Substitutions in a nanobody designed against a HigB family toxin

The starting design is a nanobody that sits against a bacterial HigB family toxin, from a type II toxin-antitoxin system, using its CDR loops and some framework. Every structure and binding outcome here is computed, with nothing measured experimentally.

Target: MRIVARKILVDFSAQHPDAKGQLETWWHLVKRADWGSPQEVKNELPKASIVADNRVVFDICGGSYRLVVKFNYPYRMGYIRFIGTHGDYDKIDVTKV

Starting nanobody: EVKLVESGGGLVQPGGSLRLSCAASGGSASIDLMGWYRQTPGKQRDLVADIEDDGEIAYGDSVKGRFTISRDNTKNTVYLQMNSLKPEDTAVYYCARGLFVQLSGIVGQNEYWGQGTQVTVSS

A model of the two together, with the target as the first chain:
């Protein structure tokens, strides 16, 4: 999958060094993945939450951080819509980001 | 405020080449993504190629190896070199710009489109 605007993750890792290792692991996994549907994402990452409008929520560092990606599966593309703490995540509408 | 100025479309024979240009002006963001999409009648716009301001590139599968996207950050301009053109490449080509900003973890995206330029590959 092509993850658009990776610099968002790099900048977040600079401000949250505890997330760096898991975000790099996540990015390498997703970059090599060939997901054509939300079910394929869930099959590979069972803890991922499938949300409306092609959004998937990933737990980072045991759920301390949340990463929301909107996928365009036909094009193997992913757009980062949110990266932040669990507390910040609770304040958003994940279907609107 | 944000403007996209496209050029370089036209009619070409199969196996020929074209070079598209898109000059962007205005706007500011932490991430600046520019690229090209194409549309045939009755279909959705398909990704052709995009390039981030840090140089990260993606291509659509049908154009990989034939098309090359490049970016001049000093001119805020992207170029699409289209080689080995096929009749299937016939479409309206749109320049697109995504400006990304981040506030309280939310990634905001402002999306801008050019007027489109026709590319026709026909013998």
């Amino acid at each position: 999958m092509r993850i658009v605007a990776r610099k968002i993750l790099v900048d977040f890792s600079a401000q949250h060094p505890d997330a760096k290792g898991q975000l790099e692991t996540w990015w390498h996994l997703v970059k090599r993945a060939d997901w054509g549907s939300p079910q394929e994402v869930k099959n590979e990452l069972p803890k991922a939450s499938i949300v409306a409008d092609n959004r998937v929520v990933f737990d980072i560092c045991g759920g301390s951080y949340r990463l929301v990606v909107k996928f365009n599966y036909p094009y193997r593309m992913g757009y980062i819509r949110f990266i932040g703490t669990h507390g910040d995540y609770d304040k958003i509408d994940v279907t609107k980001v | 405020e944000v403007k996209l100025v496209e050029s370089g479309g036209g009619l070409v024979q199969p196996g020929g080449s074209l070079r598209l240009s898109c000059a962007a002006s205005g706007g500011s963001a932490s991430i600046d993504l520019m690229g090209w999409y194409r549309q045939t009648p009755g279909k959705q716009r398909d990704l052709v190629a995009d390039i981030e301001d840090d140089g990260e590139i993606a291509y659509g599968d049908s154009v990989k190896g034939r098309f090359t996207i490049s970016r001049d950050n000093t001119k805020n301009t992207v170029y699409l070199q289209m080689n080995s053109l096929k009749p299937e490449d016939t479409a309206v080509y749109y320049c697109a710009r995504g400006l990304f900003v981040q506030l309280s973890g939310i990634v905001g995206q402002n999306e801008y489109w050019g007027q489109g330029t026709q590319v026709t590959v026909s013998s």

Numbering runs sequentially along each chain, without an antibody scheme. In CDR3, Gly105 and Val107 make backbone-to-backbone hydrogen bonds with target Ile83 and Arg81, respectively. Val107 also rests against target Ile8 and Ile80, Ile106 against target Phe82, Ile92 and Val97, and Phe100 against target Val4. In CDR2, Asp50 and Glu52 form salt bridges with target Arg2, while CDR1's Ile31 lies on target Ala5, Lys7 and Ile8. Each round modifies the template, meaning the best nanobody so far, and is compared with it.

Round 1, Glu52Leu/Gly105Lys/Gln109Tyr, is predicted to diminish binding sharply. Leucine cannot reproduce Glu52's salt bridge to target Arg2 or a side-chain hydrogen bond to the target's Ala5 backbone, and lysine adds a long, charged side chain where the backbones meet. Either could matter, but the variant has no reliable pose to inspect.

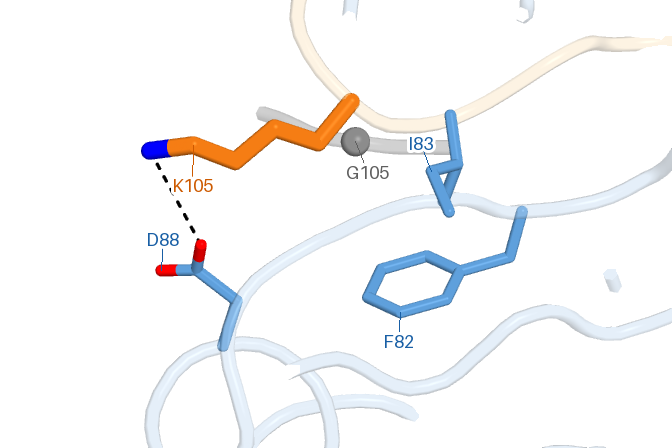
Gly105Lys near target Phe82, Ile83 and Asp88, with the old residue gray, the new one orange and the target's residues blue. Dashes in these pictures mark polar contacts in a single prediction; some don't hold up in repeat predictions, and the text doesn't count them.

Round 2 tries Leu33Phe/Phe100Arg/Val107Tyr and gives a large predicted loss. The new contacts are uncertain. Arginine puts a charge where Phe100 covers the nonpolar target Val4, and tyrosine may be too large for Val107's place against target Ile8 and Ile80.

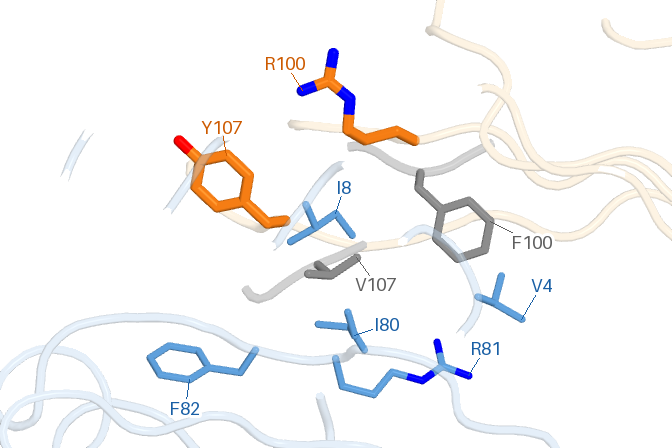
Val107Tyr and Phe100Arg laid onto the template's pose, with target Val4, Ile8, Ile80 and Arg81.

Round 3, Ser104Gly/Gln109Asp, brings a predicted loss. Ser104 only grazes target Phe82 and Asp88, as Gln109 does target Arg81, so the old contacts explain little, and the variant cannot be placed with confidence. Glycine might make CDR3 too flexible.

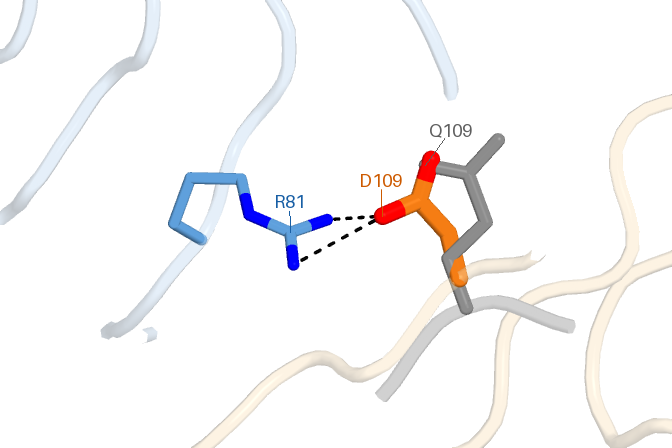
Gln109Asp beside target Arg81.

In round 4, Asp50Ser/Glu52Asp/Ile106Leu is predicted to diminish binding greatly. Of the acids paired with target Arg2, one loses its charge and the other some reach. Leucine also changes the branching of the side chain that meets target Phe82, Ile92 and Val97. All are plausible costs, though no dependable pose emerges.

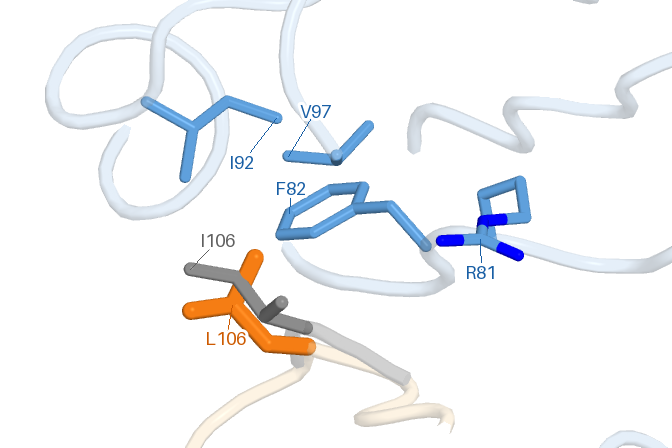
Ile106Leu among target Arg81, Phe82, Ile92 and Val97.

Round 5 makes Leu33Arg/Asp50Tyr/Glu52Trp, for a predicted loss. Aromatics replace the acids that bridge to target Arg2, and a positive charge replaces Leu33, which skims that same arginine. The charge match probably suffers, although the variant's placement is unresolved.

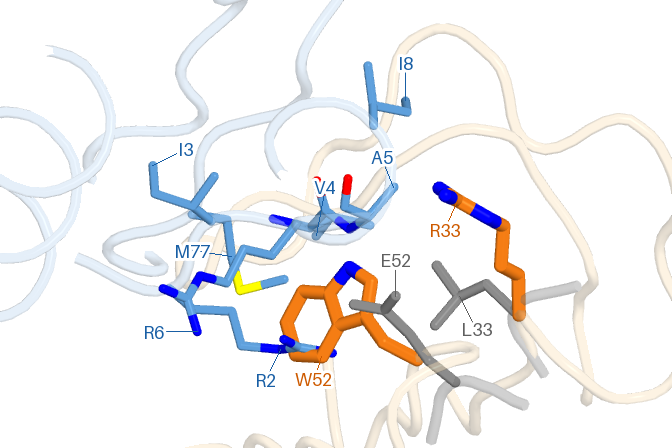
Glu52Trp and Leu33Arg laid onto the template's pose, near target Arg2, Val4, Ala5 and Arg6.

Round 6, Ile31Val/Gln109Arg, is predicted to boost binding. The smaller Val31 keeps target Ala5 and Ile8 but lets go of target Lys7 in this model, while binder Ser30 gains a backbone hydrogen bond to that lysine. Position 109 shifts from brushing target Arg81 to brushing target Tyr79. A better seating of CDR1 may be the reason, but neither substitution is tested alone. Both enter the template.

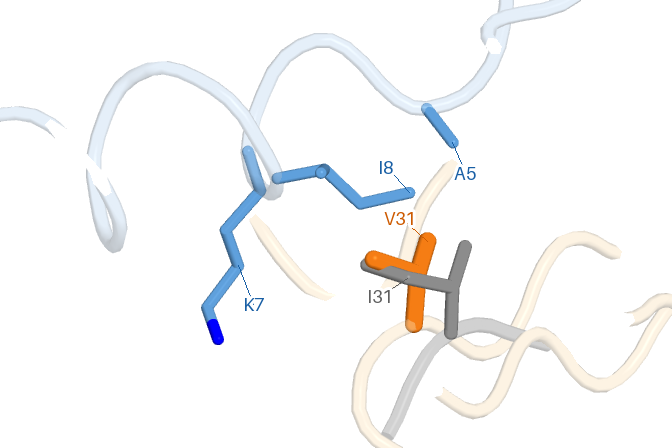
Ile31Val against target Ala5, Lys7 and Ile8.

Round 7, Val31Glu/Phe100Ile/Gly105Asn, produces a steep predicted loss. Glutamate brings charge to a nonpolar contact with target Ala5 and Ile8, isoleucine removes the ring lying over target Val4 and Ala5, and asparagine may constrain the backbone facing target Ile83. Without a trustworthy pose, these remain inferences.

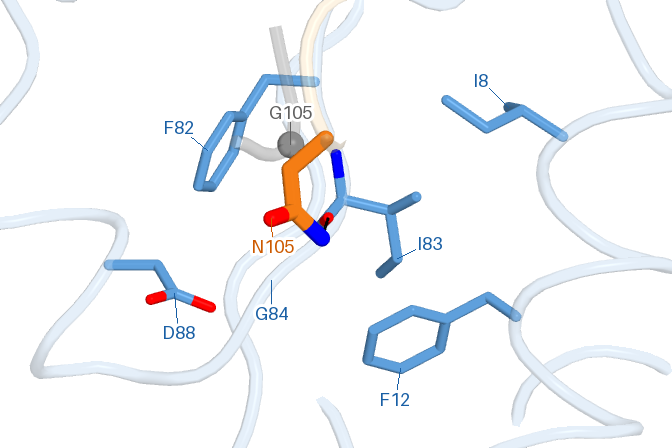
Gly105Asn with target Phe12, Phe82, Ile83 and Asp88.

With Asp50Gln/Glu52Gln/Val107Trp, round 8 is predicted to diminish binding severely. Glutamines can hydrogen-bond but cannot form salt bridges with target Arg2. Tryptophan may also crowd the spot where Val107 pairs with the target's Arg81 backbone. The modelled complex is too uncertain to show either effect.

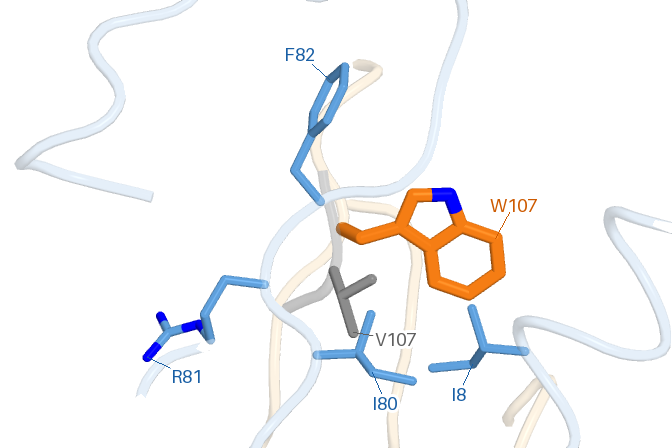
Val107Trp laid onto the template's pose, beside target Ile8, Ile80, Arg81 and Phe82.

Round 9 tries Asp54Glu/Gln102Tyr/Glu111Tyr and gives a predicted gain. The longer Glu54 lies against target Lys7, which aspartate hardly reaches. Tyr102 keeps glutamine's contact with target Ile8 and adds packing and a hydrogen bond to the backbone at target Ile83, a plausible fit for a ring tipped with a hydroxyl. Position 111, previously without a steady partner, grazes target Tyr79. All three carry forward, even though binder Ser30 loses its hydrogen bond and Arg109 now sits near the like charges of target Arg55 and Arg81.

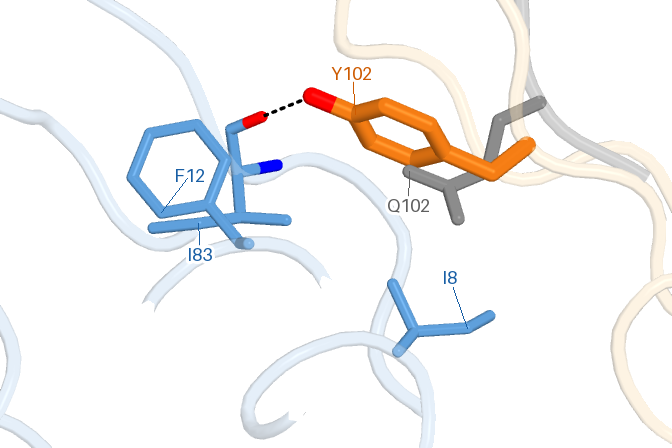
Gln102Tyr with target Ile8, Phe12 and Ile83.

Round 10, Phe100Val/Tyr102Arg, comes out as a large predicted loss. It removes the rings that cover target Val4, Ala5, Ile8 and Ile83, and no clear pose remains. Valine is probably too small, and arginine too polar, to cover that surface as well.

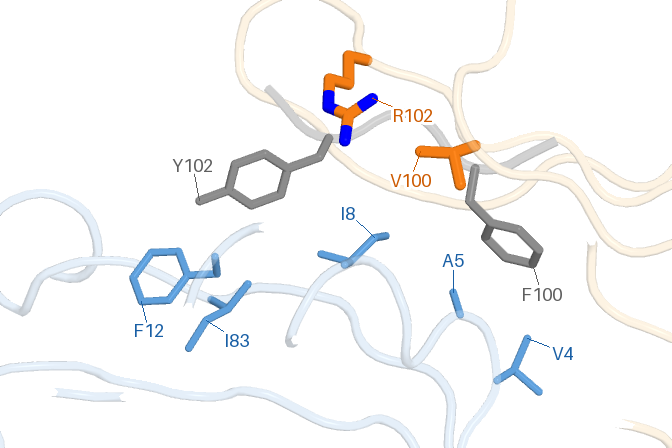
Tyr102Arg and Phe100Val laid onto the template's pose, with target Val4, Ala5, Ile8 and Ile83.

In round 11, Glu54Ser/Tyr102Ile/Arg109Asp is predicted to diminish binding. Ser54 scarcely reaches target Lys7, and Ile102 keeps target Ile8 but gives up the packing and hydrogen bond at target Ile83. Those costs apparently outweigh a new salt bridge from Asp109 to target Arg81 and added contacts from binder Glu52 to target Ala5 and Arg6.

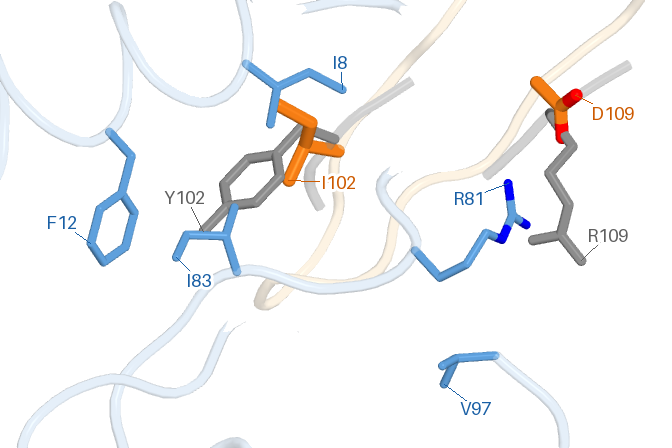
Tyr102Ile and Arg109Asp with target Ile8, Arg81 and Ile83.

Round 12, Ser30Thr/Ala58Met, leaves predicted binding essentially unchanged. Thr30, like serine, stays at the fringe, skimming target Lys7, Ile8 and Asp11. Met58 trades alanine's packing against target Arg2 for glancing contact with it and target Tyr75. The extra bulk seems to buy nothing, and the template stays.

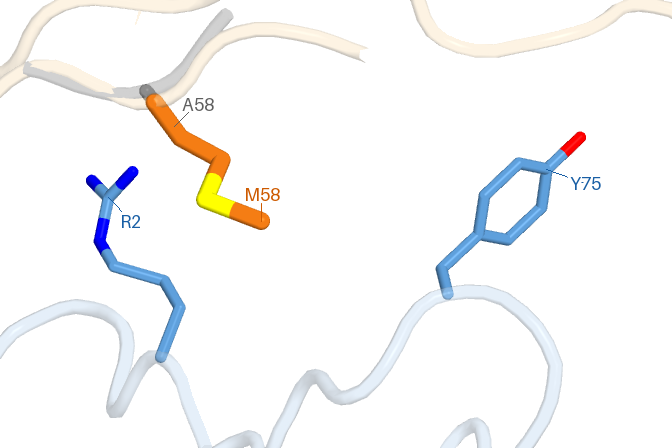
Ala58Met near target Arg2 and Tyr75.

Round 13 makes Phe100Ile/Ile106Phe/Val107Tyr, for a heavy predicted loss. The ring over target Val4 disappears, while rings replace the branched side chains facing target Phe82 and Ile80. The pose is indeterminate, but the result suggests that shape matters here as well as hydrophobicity.

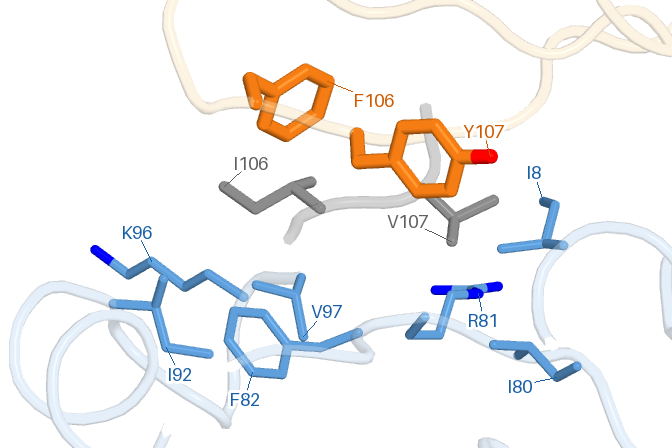
Val107Tyr and Ile106Phe laid onto the template's pose, among target Ile8, Ile80, Phe82, Ile92 and Val97.

Round 14, Ser30Asp/Val31Ile/Ala58Asp, is predicted to diminish binding substantially. Asp30 still only brushes target Lys7, and Ile31 keeps target Lys7 and Ile8 but loses target Ala5. Asp58 gains a salt bridge to target Arg2 as binder Glu52 loses its own. With binder Gln44 also gaining a hydrogen bond to target Tyr75, the contacts do not explain so large a drop.

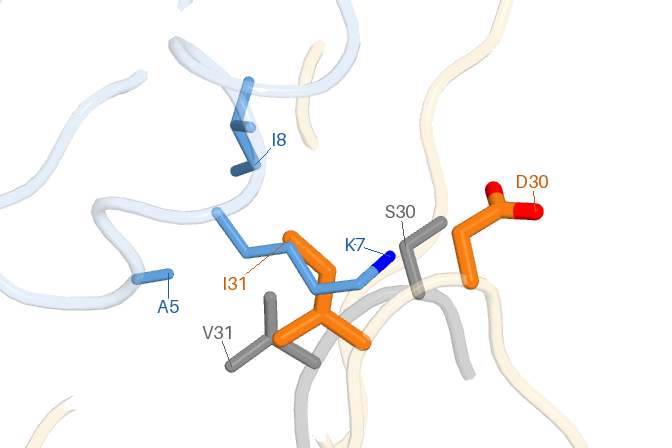
Val31Ile and Ser30Asp beside target Ala5, Lys7 and Ile8.

In round 15, Glu56Tyr/Ala58Asp/Arg109Asp is predicted to boost binding. Where Glu56 hardly meets target Arg2, Tyr56 lies against target Arg6 and Trp27 and hydrogen-bonds to target Lys31. Asp58 adds salt bridges to target Arg2 and Lys31, and Asp109 turns a like-charge encounter with target Arg81 into a salt bridge. This appears to outweigh losing binder Glu52's bridge to target Arg2, Tyr102's bond to target Ile83 and Val31's contact with target Ala5. Each aspartate has already appeared in a losing combination, so the accompanying substitutions matter. This variant becomes the template.

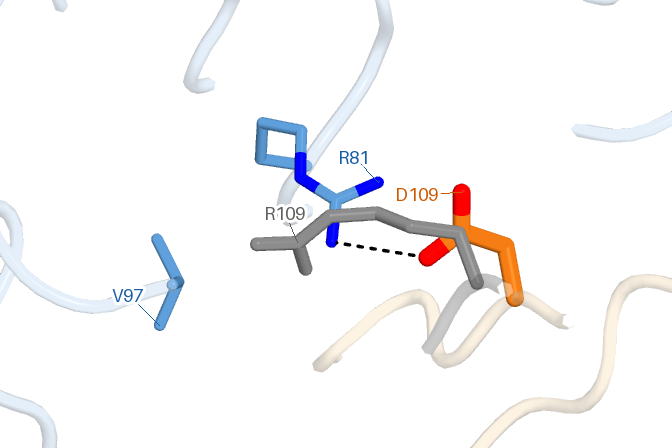
Arg109Asp with target Arg81 and Val97.

Round 16, Tyr56Pro/Ile106Leu/Asp109Asn, gives a large predicted loss. Proline lacks the aromatic ring and hydroxyl that engage target Trp27 and Lys31, and asparagine lacks the charge that pairs with target Arg81. Leucine at binder position 106 again accompanies an unreliable pose, though its own share is unknown.

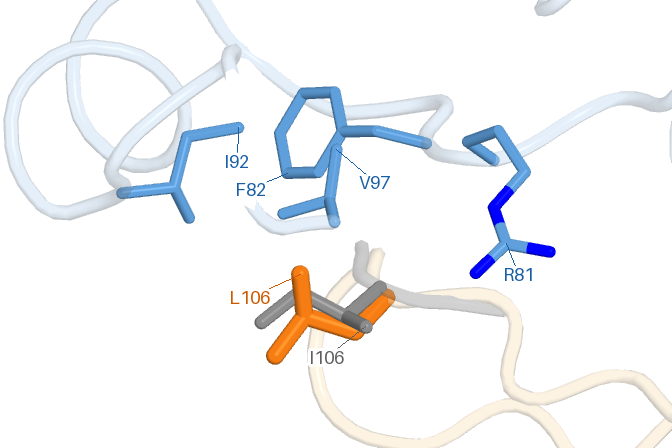
Ile106Leu next to target Arg81, Phe82, Ile92 and Val97.

Round 17 tries Tyr56Lys/Tyr59Gln/Ile106Val, which is predicted to diminish binding sharply. Lysine may be repelled by target Arg6 and Lys31, and valine may underfill the space by target Phe82, Ile92 and Val97. Binder Tyr59 has only a marginal contact with target Arg2 to lose. The new contacts cannot be established.

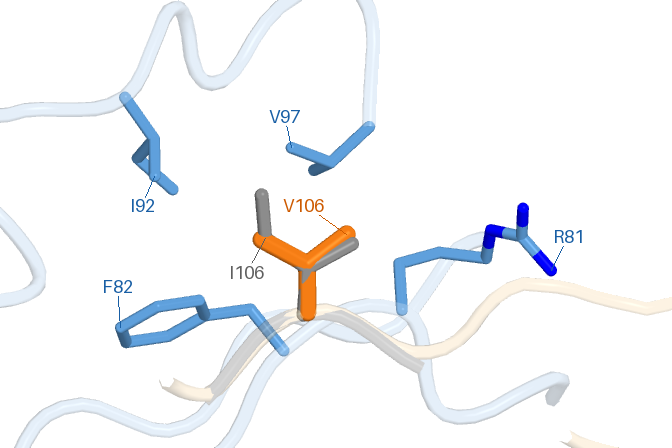
Ile106Val among target Arg81, Phe82, Ile92 and Val97.

Round 18, Glu54Tyr/Gly105Tyr/Asp109Glu, ends in a major predicted loss. Tyr54 still touches target Lys7 but forfeits the salt bridge, while Glu109 keeps the bridge to target Arg81. Tyr105 retains the backbone bond to target Ile83 and spreads over target Phe12, Phe82 and Asp88. Meanwhile binder Ile106 loses target Phe82, and binder Gln44 its bond to target Tyr75. The added packing may come at the expense of better contacts.

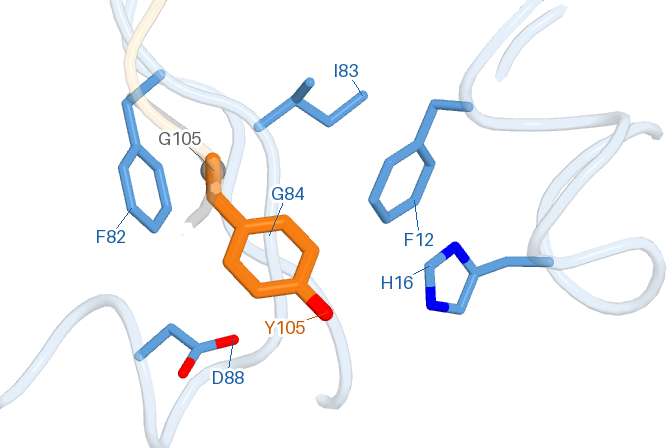
Gly105Tyr with target Phe12, His16, Phe82, Ile83 and Asp88.

In round 19, Leu33Glu/Asp50Glu is predicted to diminish binding greatly. Glu50 preserves the salt bridge to target Arg2, and Glu33, like leucine, only skims target Val4. Binder Ser30 and Gln44 lose hydrogen bonds, while Tyr102 regains its bond to target Ile83. A carboxylate beside nonpolar surface could be costly, but the contacts give no clear explanation.

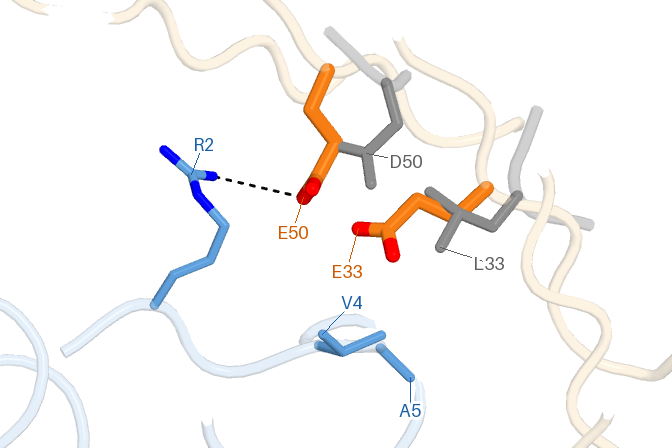
Leu33Glu and Asp50Glu near target Arg2, Val4 and Ala5.

The best design overall comes from round 15 and represents a large predicted gain over the start, with a confidently modelled interface. It carries Ile31Val/Asp54Glu/Glu56Tyr/Ala58Asp/Gln102Tyr/Gln109Asp/Glu111Tyr.

Final nanobody: EVKLVESGGGLVQPGGSLRLSCAASGGSASVDLMGWYRQTPGKQRDLVADIEDEGYIDYGDSVKGRFTISRDNTKNTVYLQMNSLKPEDTAVYYCARGLFVYLSGIVGDNYYWGQGTQVTVSS

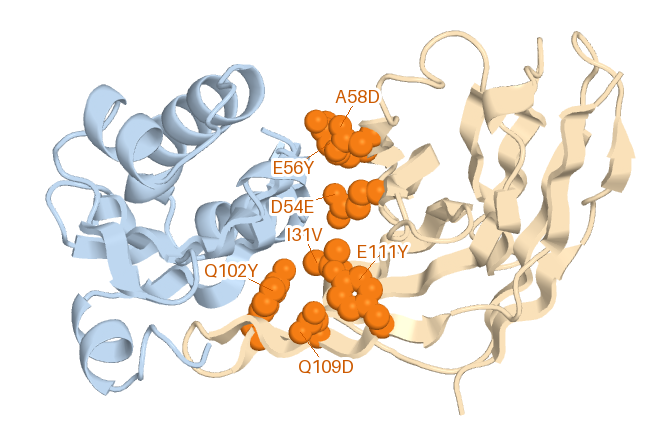
The whole final complex, with the target pale blue, the binder pale orange and side chains that differ from the start as orange spheres.

The predictions favor a binder whose CDR3 pairs with the target backbone at Arg81 and Ile83 and fits the nonpolar surface around it. That means a small Gly105, Ile106 against target Phe82, Ile92 and Val97, and a compact Val107 against target Ile8 and Ile80. Aromatics are favored at binder Phe100, over target Val4; at Tyr102, which ends up against target Ile8 and hydrogen-bonded to target Asp11; and at Tyr56, beside target Arg6, Trp27 and Lys31.

Around that core, the models favor acids facing the target's basic residues: binder Asp50 and Asp58 for target Arg2, Asp58 also for target Lys31, Glu54 for target Lys7, and Asp109 for target Arg81. Binder Glu52 hydrogen-bonds to the target backbone at Arg6 and Lys7, with the binder's small, nonpolar Val31 against that lysine. The combinations to avoid, by these predictions, neutralize binder positions 50 and 52, put acids at 30, 31 or 33, remove the favored rings, or enlarge or reshape 105 to 107. Because substitutions always come in groups here, each single-position preference remains an inference.